Interviewer: The target is mannose-6-phosphate isomerase (cupin superfamily) from Chloroflexota, possibly one domain of it: MSAYEESKIISKPWGQEQILVLGDRYVIKILTIFAGQGTSVQYHAYKDESVSLLSGEGTVLIYEDINVEPERIKLSHNNWVRLVPGRIHRMESNSGCQILEVSTPELDDVIRLVDPYSR

The starting minibinder is: NIAEEIIKIAEALMKLIEVVGEEKLYKYTENIVKKLEKGEDDIDYEPILRVLINHVSFVAIELKEMGGGFEEELEEAEKLKKELRKLLKEVQ

In silico complex, binder last:
């Protein structure tokens, strides 16, 4: 029997998400962030995820609190950043990037504190 | 007991979440209350407190965007955030 699954691409104002694996216990995505763009400043109530650089240049911003200046972590191919529930974060790129994301399966668990696109 | 303190704060937060009309945050906060009411011994309170603090920050931002007339709710949100931060320091 085939284990093949077609990927799904979801457009975002900052780029796109490509869902490569949608399982009951985990999800694998590629995030494409266009040059000069970034995600919202957001956190998760349940979703536990890790991200790493697949290509290009990207930075993860980690906020201890929304009102405090974030720590900036430059991504590389071999460093993974864990985004546990309650960890406020934003991902951005100056020149464009692709980010590999592995997470638990709570697809709609995103709470946006600051949304530059006013969604 | 810290679980009882968190439950009181979370229930007060749920009333504020109703004011801003955020059903998803209400459900997430309700689930925290249910988890704590079970009385389990090995709960890691730090991530629970961080999520609740962030929910309060979300509600405060929403109240400010709704315009005037929510000064009492904003004052309550600031109180709840202070209480949660105090508990967070105690468990760190």
């Amino acid at each position: 029997m085939s284990a093949y699954e077609e990927s799904k691409i979801i457009s975002k104002p900052w780029g796109q998400e490509q869902i490569l694996v949608l399982g009951d216990r985990y999800v694998i995505k590629i995030l494409t962030i266009f040059a000069g763009q970034g995600t919202s400043v957001q956190y998760h109530a349940y979703k536990d995820e890790s991200v790493s650089l697949l290509s290009g240049e990207g930075t993860v911003l980690i906020y201890e609190d929304i009102n405090v200046e974030p720590e900036r972590i430059k991504l590389s191919h071999n460093n993974w950043v864990r985004l546990v529930p309650g960890r406020i974060h934003r991902m951005e790129s100056n020149s464009g990037c692709q980010i590999l994301e592995v997470s638990t399966p709570e697809l709609d668990d995103v709470i946006r504190l600051v949304d530059p696109y006013s969604r | 007991n810290i679980a009882e303190e968190i439950i009181k704060i979370a229930e007060a937060l749920m009333k504020l979440i109703e004011v801003v009309g955020e059903e998803k945050l209400y459900k997430y906060t309700e689930n925290i209350v249910k988890k704590l009411e079970k009385g389990e011994d090995d709960i890691d309170y730090e991530p629970i407190l961080r999520v609740l603090i962030n929910h309060v920050s979300f509600v405060a931002i929403e109240l400010k965007e709704m315009g005037g007339g929510f000064e009492e709710e904003l004052e309550e949100a600031e109180k709840l955030k202070k209480e949660l931060r105090k508990l967070l320091k105690e468990v760190q």

Designer: Every structure and outcome here is computed by a predictive model, not measured.

Interviewer: The binder's F58, on helix 3, rests against target I111 and L113. Is F58A likely to strengthen binding?

Designer: No, it is predicted to be neutral, so the template, our best design so far, keeps F58. Alanine only grazes target Y43, I111 and L113, suggesting the ring is dispensable.

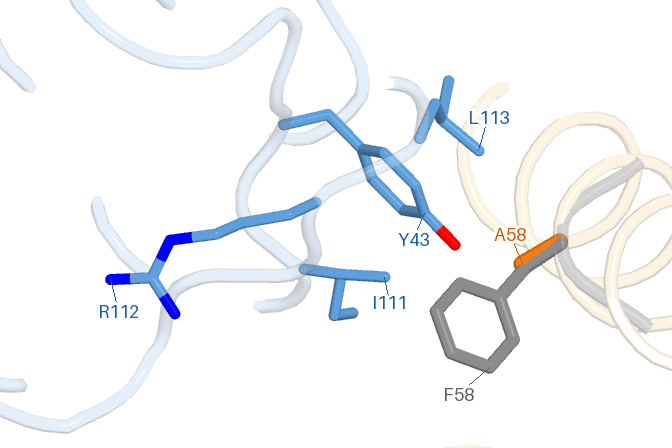
F58A beside target Y43, I111 and L113, with the old side chain gray, the new one orange and target residues blue. Each close-up shows one of several predicted models, with close polar atoms joined by dashes; the text follows the consensus of the predictions, so the two can differ.

Interviewer: R50, on helix 3, forms a salt bridge with target E64. Tighter or looser binding after R50A?

Designer: Much looser, by prediction. Alanine merely brushes target G86, probably lacking the reach and charge needed here.

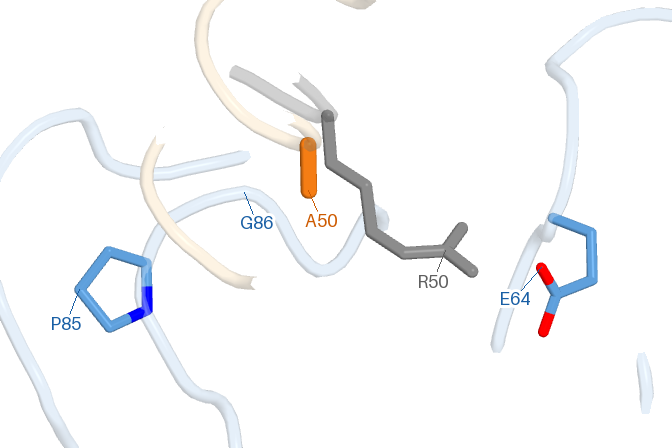
R50A with target E64, P85 and G86.

Interviewer: H55, on helix 3, lies against target Y43 and hydrogen-bonds to it through backbone and side chain. Does H55F make a better or worse binder?

Designer: A far worse one in the model, with no reliable placement. Phenylalanine's ring cannot supply histidine's hydrogen bond, which may be why.

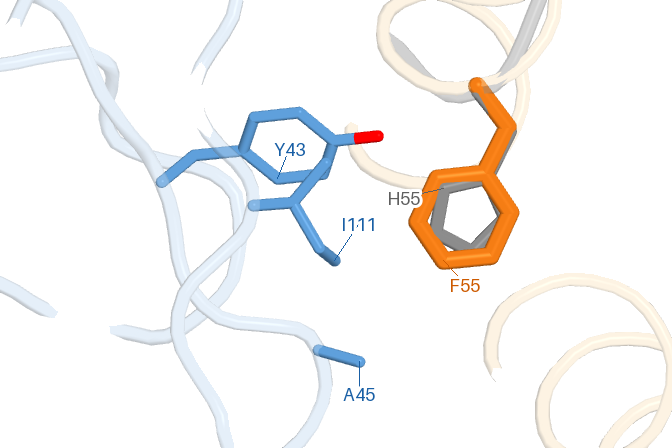
H55F overlaid on the earlier pose, with target Y43, A45 and I111.

Interviewer: Binder V51 contacts target A45 and P85, while F58 meets I111 and L113. Is the binder improved by V51N/F58W?

Designer: It appears not; predicted binding worsens greatly, and the pose becomes uncertain. Either a polar amide in a nonpolar spot or tryptophan's bulk could be responsible.

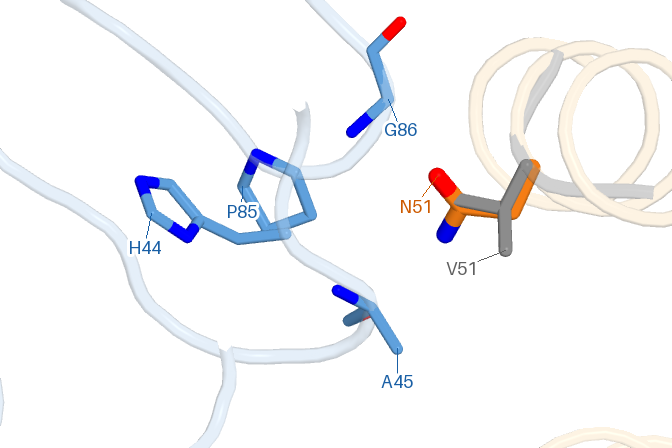
V51N overlaid on the earlier pose, with target A45, P85 and G86.

Interviewer: Binder N54 sits against target Y43 and I88, hydrogen-bonding to G86's backbone and, through its own backbone, to Y43. Would N54Y bind any differently from the template?

Designer: Yes, far more weakly, as modelled. No convincing complex forms, perhaps because tyrosine is too large for this space.

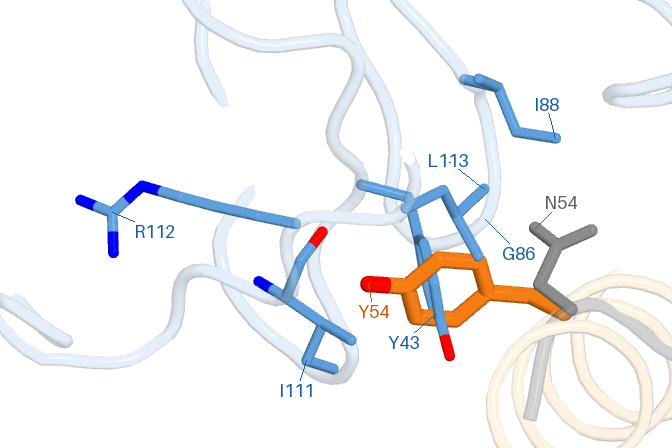
N54Y overlaid on the earlier pose, with target Y43, G86 and I88.

Interviewer: I61, on helix 3, just grazes target L113. Is I61V likely to strengthen binding?

Designer: No, it is predicted to weaken it sharply. Valine keeps no consistent contact, though losing so light a touch hardly explains the drop.

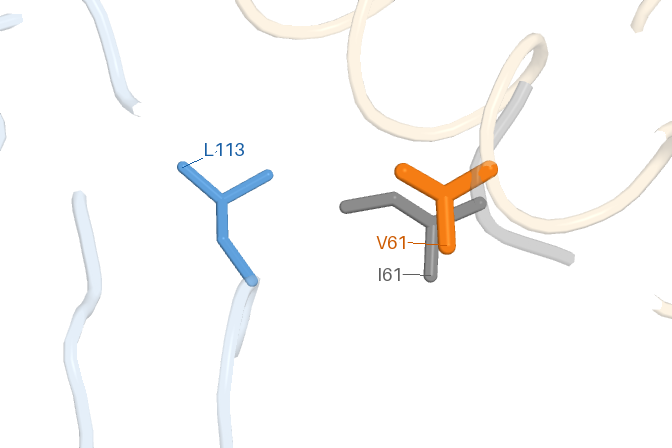
I61V with target L113.

Interviewer: Back to binder R50 and its salt bridge with target E64. Tighter or looser after R50E?

Designer: Much looser in the prediction, with no dependable pose. Glutamate probably repels the acidic partner that arginine attracts.

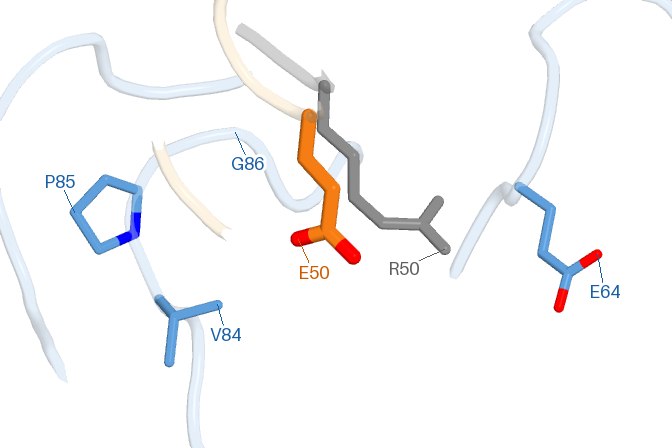
R50E with target E64, V84, P85 and G86.

Interviewer: P47, on helix 3, lightly touches target P85. Does P47N make a better or worse binder?

Designer: A worse one, as computed. Asparagine skims target V84 and P85, contacts that leave the loss unexplained.

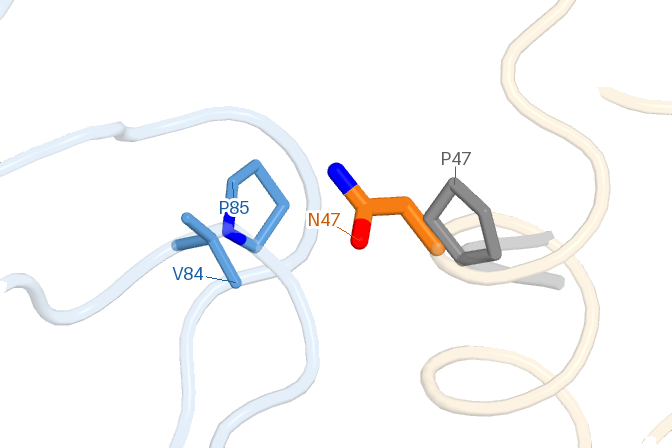
P47N with target V84 and P85.

Interviewer: L25, on helix 2, leans on target I111, and binder F58 on I111 and L113. Is the binder improved by L25R/F58L?

Designer: It appears not; modelled binding falls steeply. Arginine still meets I111 and leucine meets target Y43 and L113, but binder N54 loses its backbone hydrogen bond to Y43. Charge beside nonpolar I111 may be costly, though neither edit is isolated.

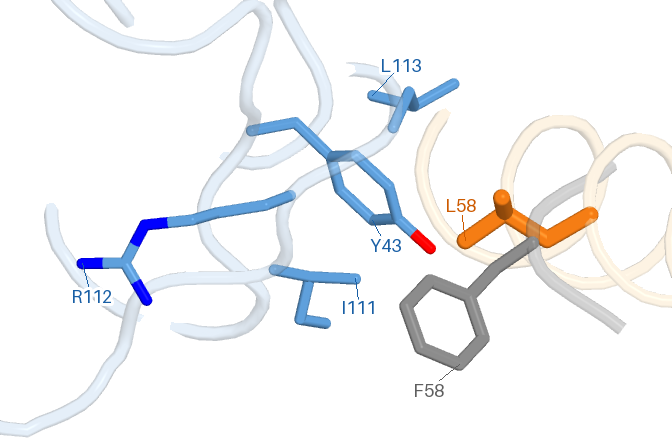
F58L with target Y43, I111 and L113.

Interviewer: K24, on helix 2, hydrogen-bonds to the backbone of target D108 and V110, and binder R50 pairs with E64. Would K24S/R50K bind any differently?

Designer: Yes, far more weakly by prediction, without a settled placement. Both replacements are shorter, so either might miss its partners.

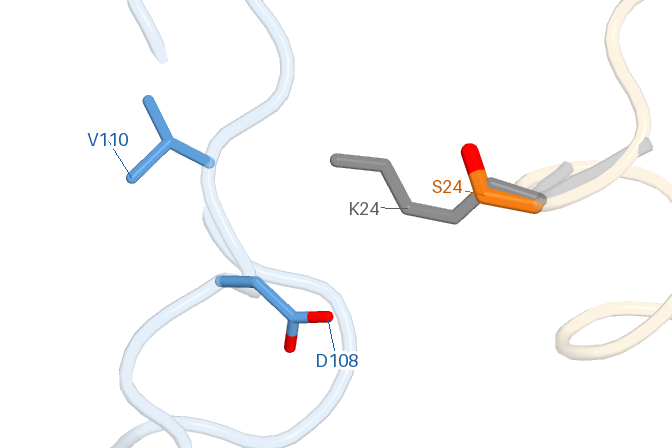
K24S overlaid on the earlier pose, with target D108 and V110.

Interviewer: N31, on helix 2, hydrogen-bonds to target Y46, while binder N54 meets Y43, G86 and I88. Is N31D/N54F likely to strengthen binding?

Designer: No, expect much weaker binding and an uncertain pose. A ring at 54 may again crowd the target, but the new charge could also contribute.

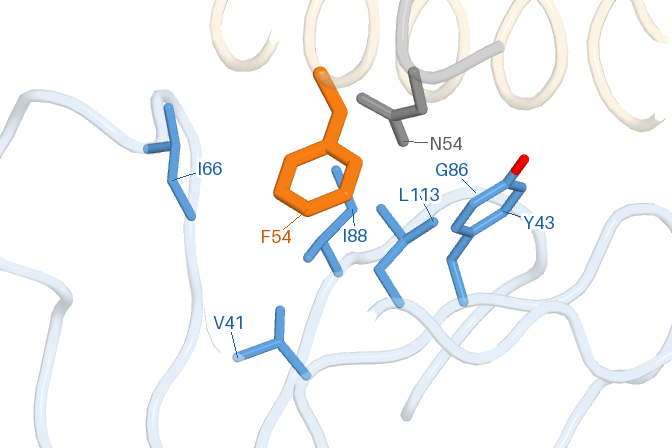
N54F with target Y43, G86 and I88.

Interviewer: Binder N31 and H55 hydrogen-bond to target Y46 and Y43, respectively. Tighter or looser after N31M/H55Y?

Designer: Far looser, the model says, and it cannot place the binder reliably. Methionine lacks the amide, and tyrosine may not fit where histidine does; this step cannot separate them.

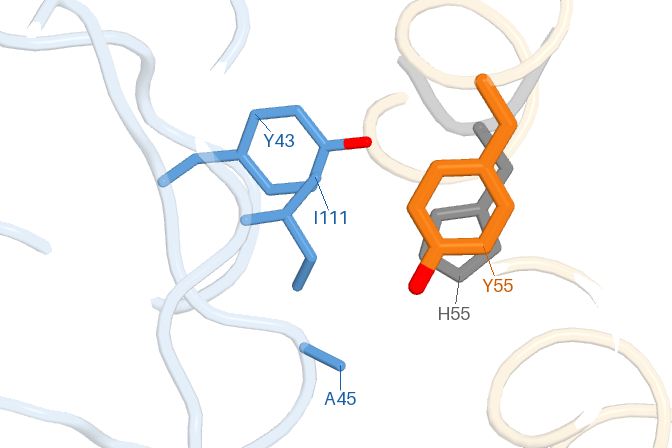
H55Y with target Y43, A45 and I111.

Interviewer: R85, on helix 4, forms a salt bridge with target D65. Does R85K make a better or worse binder?

Designer: A better one, as predicted, so R85K enters the template. Lysine keeps the bridge. It may fit D65 more comfortably, but the contacts don't explain the gain.

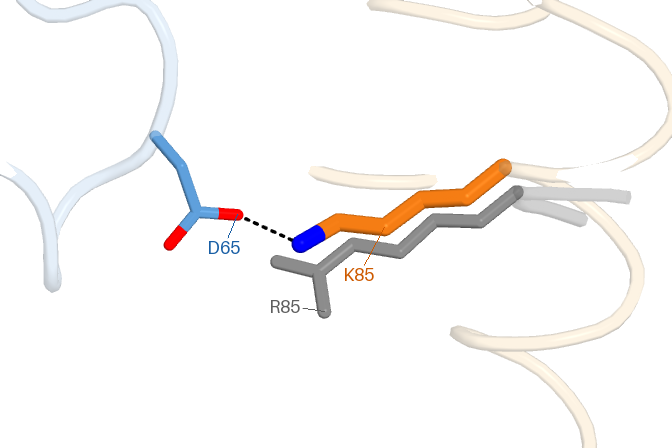
R85K with target D65.

Interviewer: Y28, on helix 2, lies across target A45, Y46 and I111. Is the new template improved by Y28S?

Designer: It appears not; computed binding is far weaker, with no trustworthy pose. Serine is presumably too small and polar to cover that patch.

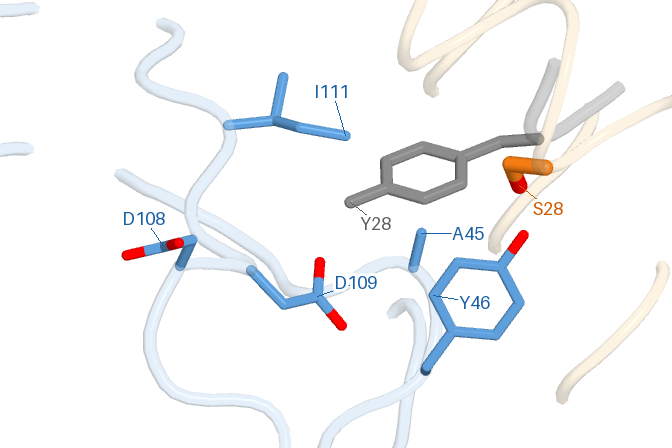
Y28S with target A45, Y46 and I111.

Interviewer: K81, on helix 4, also bridges to target D65. Would K81M bind any differently?

Designer: Yes, much more weakly in the model. Methionine makes no lasting contact, and binder K85 loses its bridge too, although Y28 gains contact with target D109. The lysines seem to hold D65 together.

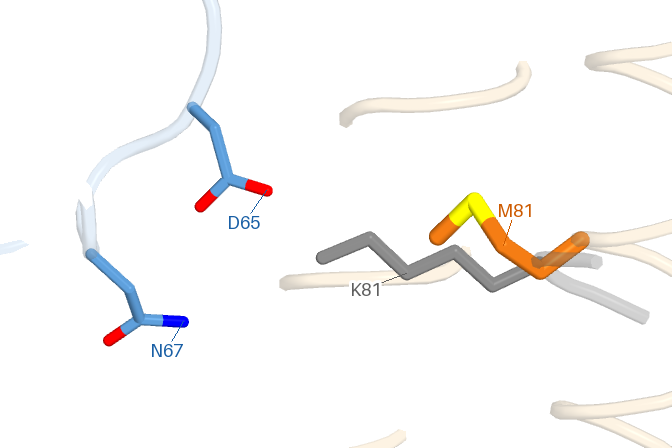
K81M with target D65 and N67.

Interviewer: Is R50G, replacing the arginine that pairs with target E64, likely to strengthen binding?

Designer: No, predicted binding drops heavily, and no clear pose emerges. Glycine removes the side chain and may also loosen the helix.

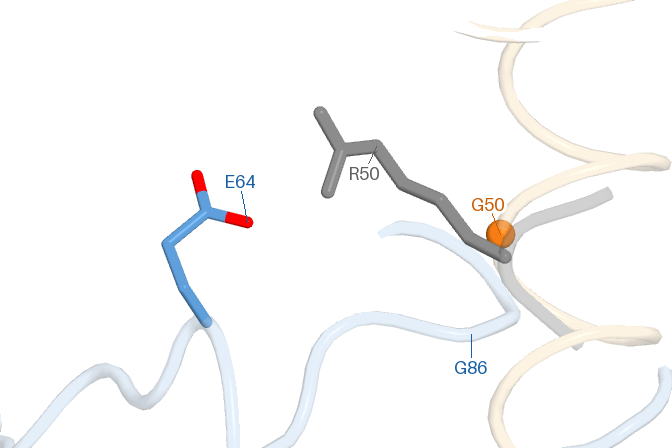
R50G with target E64 and G86.

Interviewer: Binder N54 still hydrogen-bonds to target Y43 and G86 and touches I88. Tighter or looser after N54A?

Designer: Tighter, by prediction, so N54A joins R85K in the template. Alanine nestles against Y43, G86 and I88 without those hydrogen bonds. Binder V51 now reaches G86, and R50 approaches the like-charged target R87. A small residue probably permits closer seating, consistent with the poor showing of rings here.

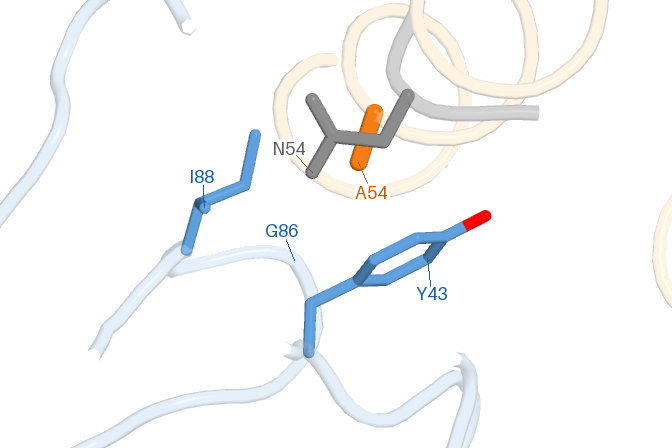
N54A with target Y43, G86 and I88.

Interviewer: I32, on helix 2, has no regular target contact, while binder F58 rests on I111 and L113. Does I32R/F58A make a better or worse binder?

Designer: A better one, as modelled, and both edits are kept. Arginine hydrogen-bonds to target A45's backbone and lies against Y46, which loses its bond to binder N31. Alanine only skims target Y43, I111 and L113. F58A alone is neutral in the starting design, which hints that arginine helps, but no variant isolates I32R.

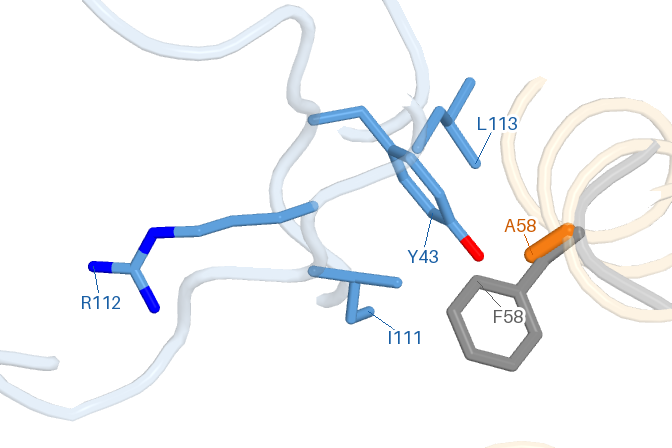
F58A with target Y43, I111 and L113.

Interviewer: Which design is best overall?

Designer: The one carrying I32R/N54A/F58A/R85K, predicted to bind far better than the start, with a confidently modelled interface: NIAEEIIKIAEALMKLIEVVGEEKLYKYTENRVKKLEKGEDDIDYEPILRVLIAHVSAVAIELKEMGGGFEEELEEAEKLKKELKKLLKEVQ

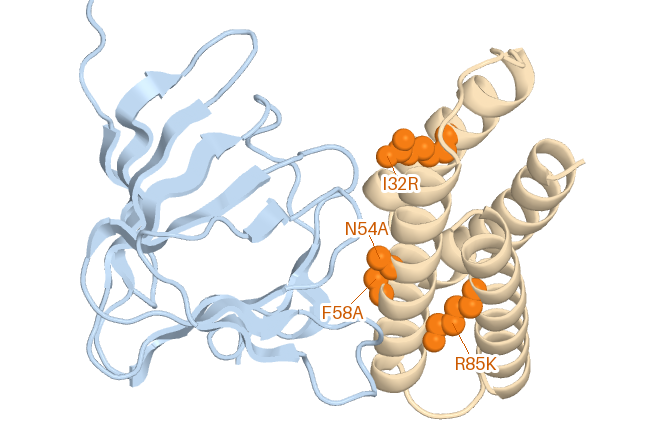
The final complex, target pale blue and binder pale orange, with side chains that differ from the start as orange spheres.

Interviewer: What does this target want from a binder?

Designer: On helix 2, the predictions favor aromatic Y28 over target A45, Y46 and I111. The best design also has K24 reaching target D108's backbone, nonpolar L25 on I111 and R32 at A45 and Y46, though their support comes from paired edits.

On helix 3, they favor small A54 and hydrogen-bonding H55 at target Y43, with P47, nonpolar V51 and I61 retained; I61 ends up against target I66 and L113. Position 58 needs no ring. Position 50 prefers arginine, which finally lies along target V84, G86 and R87 without the E64 bridge, so its shape may matter as well as its charge. On helix 4, they favor lysines at 81 and 85, both pairing with target D65.

They disfavor rings at 54, phenylalanine at 55, trimming 28, 50 or 61, an acid at 50 and losing the charge at 81.